Q: What are the two sequences?

A: The target is a PIG-L family deacetylase from Acidobacteriota, possibly a single domain of it: MASIPNMETRILTVFAHPDDAEALAGGTLVTMVSKGAKVYLCIVTDGDKGTHDDSDPKERVIARRREEQTRAAAMLGAEVIWLGYEDGMVQPTLELRKDLVRVIRQVRPHIVLTHDPTVWFRHGAYINHPDHRAVGQAAVEALYPAVKKAGIFPELAAAGFAPHVPEELWLAGTDEPNRFFDIAPVFEQKMALLACHASQFPLEKAQVVFCRLAEEAGRPQGLEAAESFRVIRLGPRTVDLLAAQFSSPGEPEE

The starting binder is a nanobody of 120 residues: QVQLQESGGGLVQAGGSLRLSCAASGSNFNDYFFDWDRQAPGKQRELVATISREGRAKYADSVKGRFTISRDNAKNTVYLQMNSLKPEDTAVYYCNAIRLIGDYDYEDYWGQGTQVTVSS

Both are numbered sequentially, without an antibody numbering scheme. Every structure and binding outcome here comes from computation, not experiment.

Q: What does the site look like?

A: One side is a helical stretch of the target, mixing hydrophobic V208, V209, F210 and L213 with charged E204, K205, R212, E215, E216 and R219. The site also takes in D20, A23, L24, H132 and F201, and a loop running from R122 to H129. The starting nanobody, our first reference, has no reliably predicted pose.

Q: Step one makes two binder substitutions, S52->K in CDR2 and Y104->V in CDR3. What happens?

A: The pair is predicted to be deleterious. It adds a positive charge and removes an aromatic ring, but with no trustworthy pose before or after, contacts cannot explain the loss.

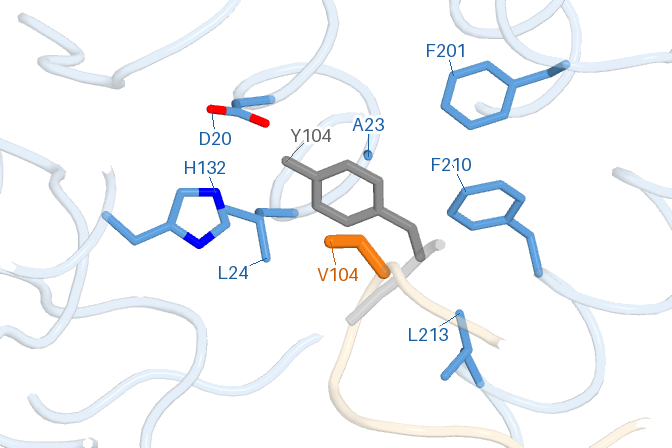
Y104->V, with the old side chain gray, the new one orange and target residues, including D20, L24, F201 and F210, blue. Throughout, dashed lines are the polar contacts of just the one model drawn; the description keeps to bonds found in a majority of the models.

Q: What about F33->A in CDR1 with Y106->Q in CDR3?

A: The modelled interaction gets weaker. Two aromatic side chains go at once, and the placement remains uncertain, so neither substitution can be singled out.

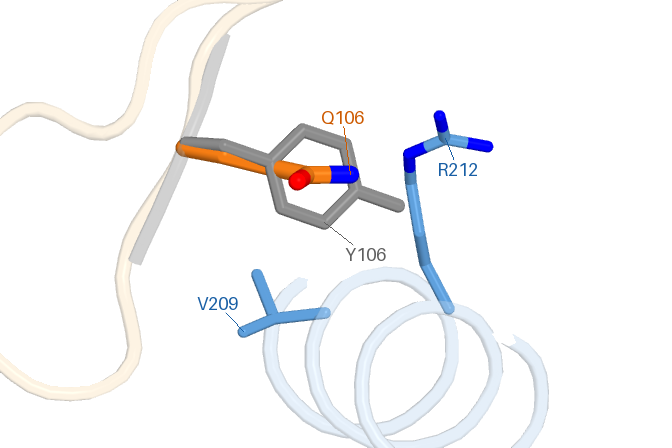
Y106->Q near target V209 and R212, with the old binder laid onto the new pose.

Q: And F33->V alone?

A: It is predicted to be neutral. Valine is smaller than phenylalanine and still hydrophobic, but neither gives a dependable pose. The reference stays.

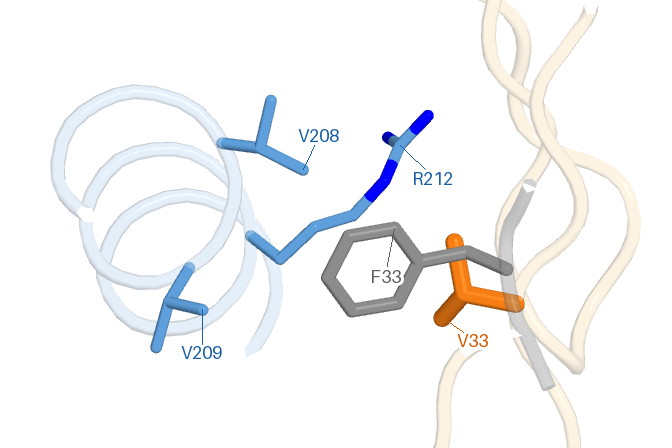
F33->V with target V208, V209 and R212.

Q: How do R56->K in CDR2 and N96->P at the base of CDR3 fare?

A: Together they are predicted to weaken binding. Lysine keeps the charge, while proline restricts the backbone and removes a hydrogen-bond donor. That might disturb the loop's base, though there are no reliable contacts to confirm it.

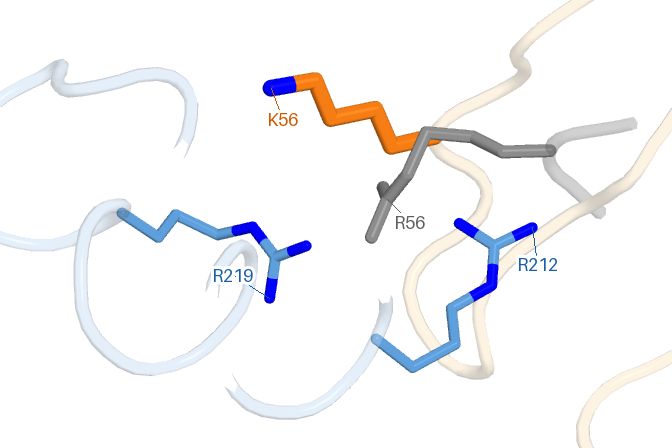
R56->K with target R212 and R219.

Q: What does R53->Y do in CDR2?

A: Exchanging this positive charge for an aromatic ring is predicted to be harmless, but no help. The pose is still unresolved, and R53 stays.

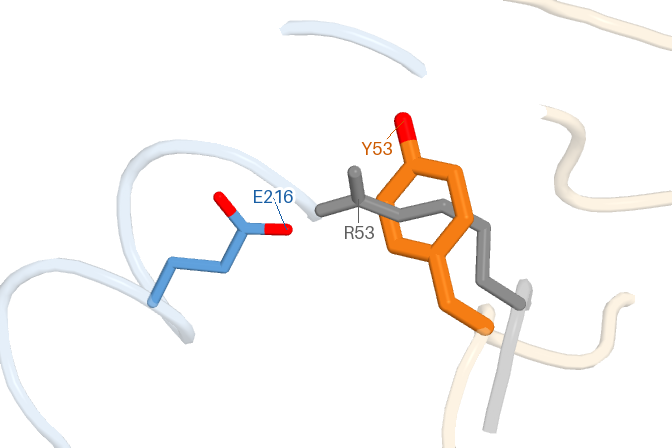
R53->Y with target E216.

Q: What about F33->W?

A: The substitution is predicted to be neutral. Whereas F33 has no settled placement, the tryptophan lies against target V209 and R212 and hydrogen-bonds to E216, as its ring NH allows. These contacts bring no overall gain, and it is not kept.

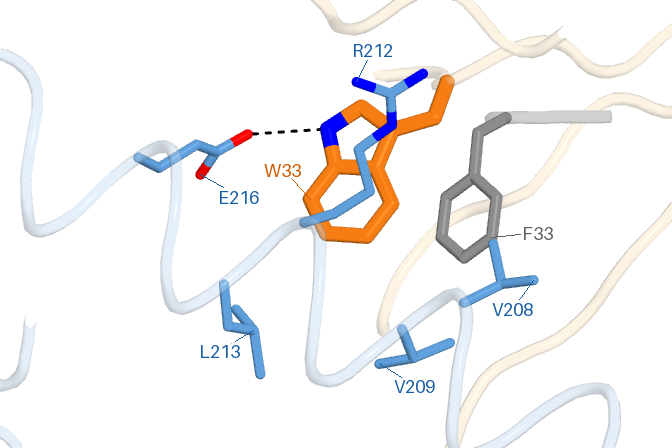
F33->W with target V209, R212, L213 and E216.

Q: And Y104->L?

A: The modelled interaction is about unchanged. Leucine keeps hydrophobic bulk without the ring or hydroxyl. With both versions lacking a firm pose, this says little about what a docked nanobody needs there.

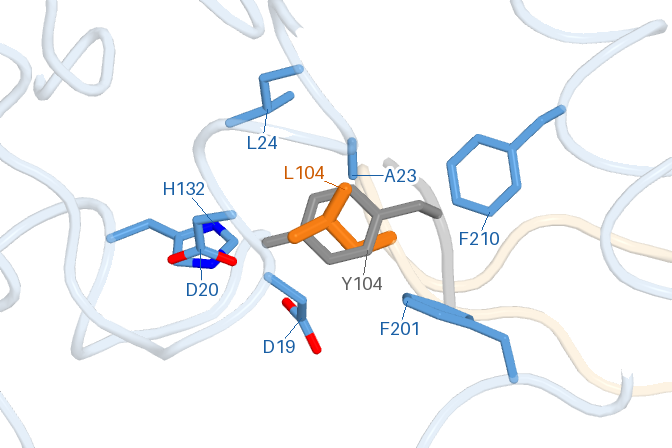
Y104->L with target D20, A23, L24, F201 and F210.

Q: What comes of F33->I with E54->W in CDR2?

A: The combination is predicted to be harmful. Since valine and tryptophan are each tolerated at 33, suspicion leans toward the bulky replacement for E54. That is only an inference, as neither substitution is tested alone and no clear pose emerges.

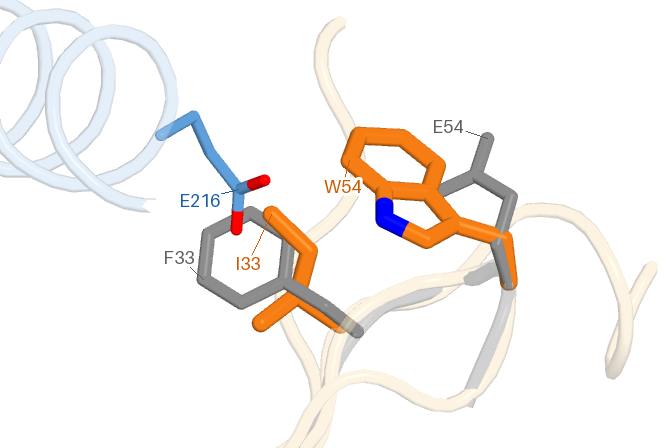
F33->I and E54->W with target E216, the old binder laid onto the new pose.

Q: What does D103->Y do in CDR3?

A: It is predicted to be neutral. The aspartate has no reliable contacts, while the tyrosine rests on target L24, R122 and G173. Trading the charge for a ring is not enough, so the starting design remains the reference.

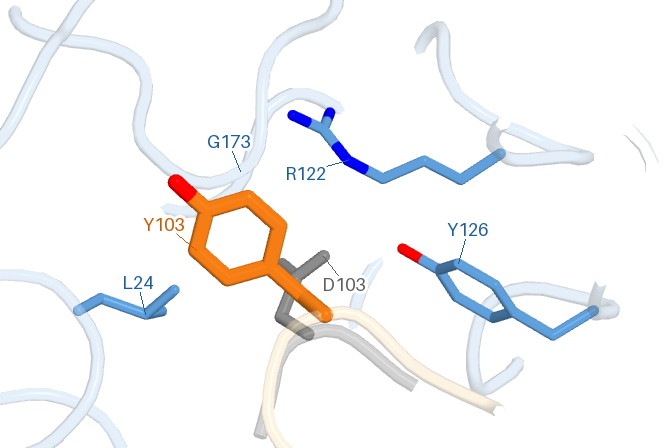
D103->Y with target L24, R122, Y126 and G173.

Q: And D103->N with Y106->W?

A: This step is predicted to strengthen binding greatly. A defined pose appears where there was none. The binder's N103 hydrogen-bonds to target R122, and W106 spreads across F201, P202, K205, A206 and V209. Asparagine is uncharged and can both donate and accept hydrogen bonds, while tryptophan offers a broad face to a mostly nonpolar patch. Either could contribute, and both enter the new reference.

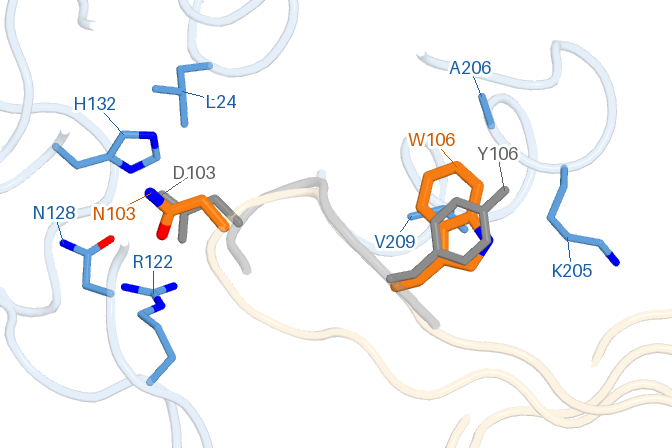
D103->N and Y106->W with target R122, N128, H132, K205, A206 and V209.

Q: From there, what about S52->F with W106->F?

A: The modelled interaction gets much weaker, and the defined pose is lost. S52 only grazes target R212 in the reference, so a phenyl ring might crowd that spot. Phenylalanine at 106 might also hold the patch around K205 and V209 less well. The two effects cannot be separated, and both substitutions are dropped.

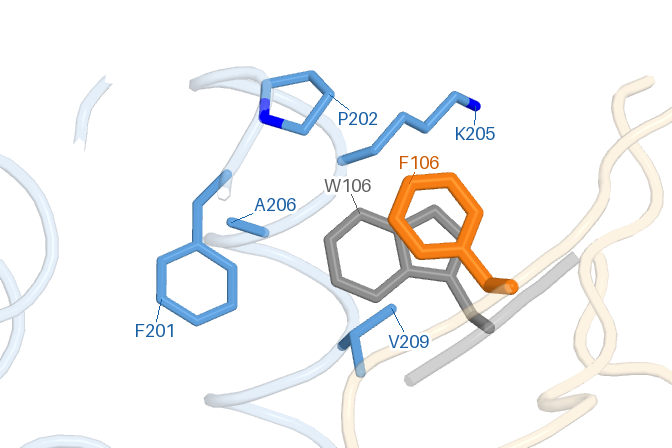
W106->F with target F201, P202, K205, A206 and V209.

Q: What happens with E54->D and W106->Y?

A: They are predicted to be beneficial. E54 makes no consistent contact, whereas the shorter D54 lies against target R219 and forms a salt bridge with it. Y106 keeps K205 and V209 and adds V208, giving up F201, P202 and A206.

The pose shifts too. The binder's F33 moves from V209 to E216, D35 switches its salt bridge from K205 to R212, and D37 loses its bridge to K205. R53 comes close to the like-charged R219.

Both substitutions are carried forward, with the credit unresolved. Because tyrosine is the original residue at 106, this reference differs from the start only by D103->N and E54->D, so the tryptophan is not essential.

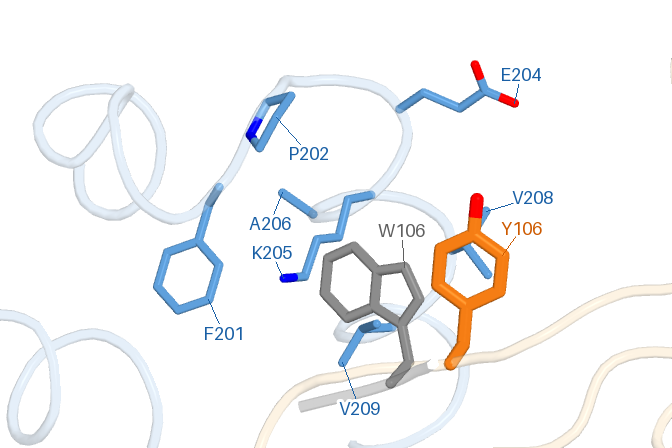
W106->Y with target F201, K205, V208 and V209.

Q: What about I101->V in CDR3?

A: Trimming one carbon is predicted to be neutral. Both side chains sit against target Y126, which suggests the smaller one is sufficient for that contact. The reference keeps I101.

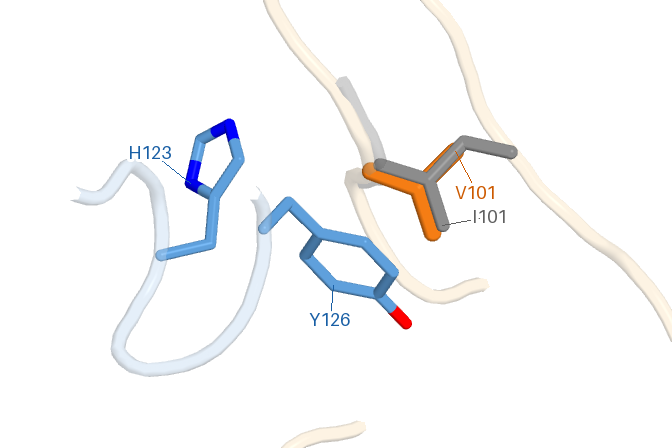
I101->V with target H123 and Y126.

Q: And Y104->K with Y106->P?

A: These are predicted to be strongly deleterious. In the reference, Y104 hydrogen-bonds to target D20 and nestles among A23, L24, F201 and F210. Lysine forms salt bridges with D19 and D20, but gives up that packing and approaches the positive R65. P106 merely brushes Q200, where tyrosine covers K205, V208 and V209.

The pose moves as well. The binder's I98 leaves R212 and L100 leaves H123. F33 gains L213, T50 hydrogen-bonds to R212, the G102 backbone bonds to Y126, and R53 moves away from R219. The likely reading is that these gains cannot replace the packing of two rings, though each ring's share is unknown. Both tyrosines stay.

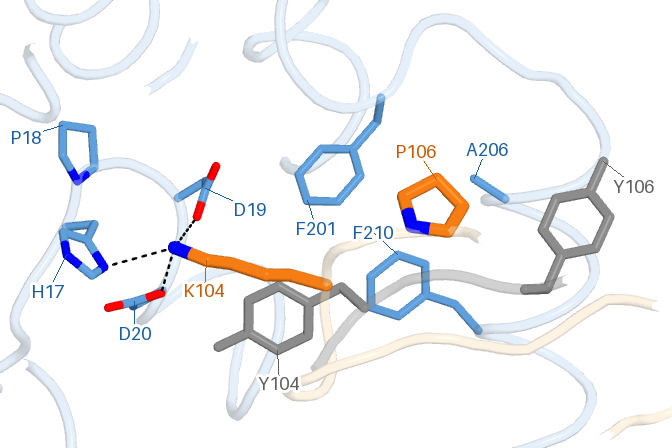
Y104->K and Y106->P with target D19, D20, F201, A206 and F210.

Q: What does N96->R do?

A: This substitution is predicted to be helpful. Asparagine has no lasting contact with the target, while the longer, positive arginine reaches E204 and forms a salt bridge. The binder's I98 also gains packing on V208. The gain belongs to this substitution alone, plausibly through the new charge pair, and it joins the reference.

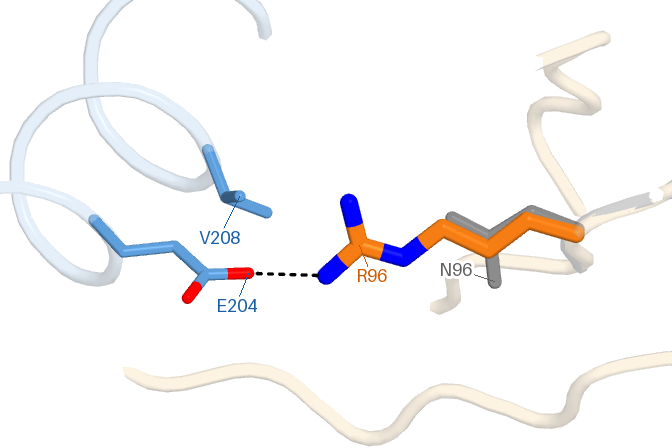
N96->R with target E204 and V208.

Q: Which design comes out best overall?

A: The one carrying E54->D, N96->R and D103->N, which has a confidently modelled interface and is predicted to bind far better than the start: QVQLQESGGGLVQAGGSLRLSCAASGSNFNDYFFDWDRQAPGKQRELVATISRDGRAKYADSVKGRFTISRDNAKNTVYLQMNSLKPEDTAVYYCRAIRLIGNYDYEDYWGQGTQVTVSS

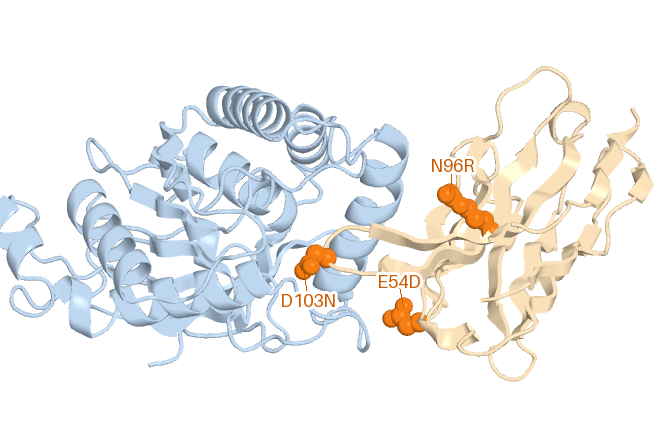
The final complex, with the target pale blue, the binder pale orange and side chains that differ from the start as orange spheres.

Q: What does this target want from a binder?

A: The predictions favor a CDR3 that combines packing with hydrogen bonds. Y104 fits among target A23, L24, F201 and F210 while bonding to D20, and Y106 covers K205, V208 and V209. Position 103 suits an uncharged amide, which in this design bonds to N128, H132 and the H129 backbone. Hydrophobic I98 and L100 lie along R212, and isoleucine or valine at 101 meets Y126. R99 and the G102 backbone bond to Y126 and H123, respectively.

Around that core, they favor complementary charges. The binder's R96 pairs with target E204, D105 with K205, D35 with R212, R53 with E216 and R56 with E215. F33 rests on R212 and E216, and D54 on R219, although like charges remain close between D54 and E215 and between R53 and R219.

They disfavor trading the two tyrosines for lysine and proline, even with new salt bridges. Bulky aromatics at 52 or 54 and proline at 96 also call for caution, though each appears only in a paired substitution.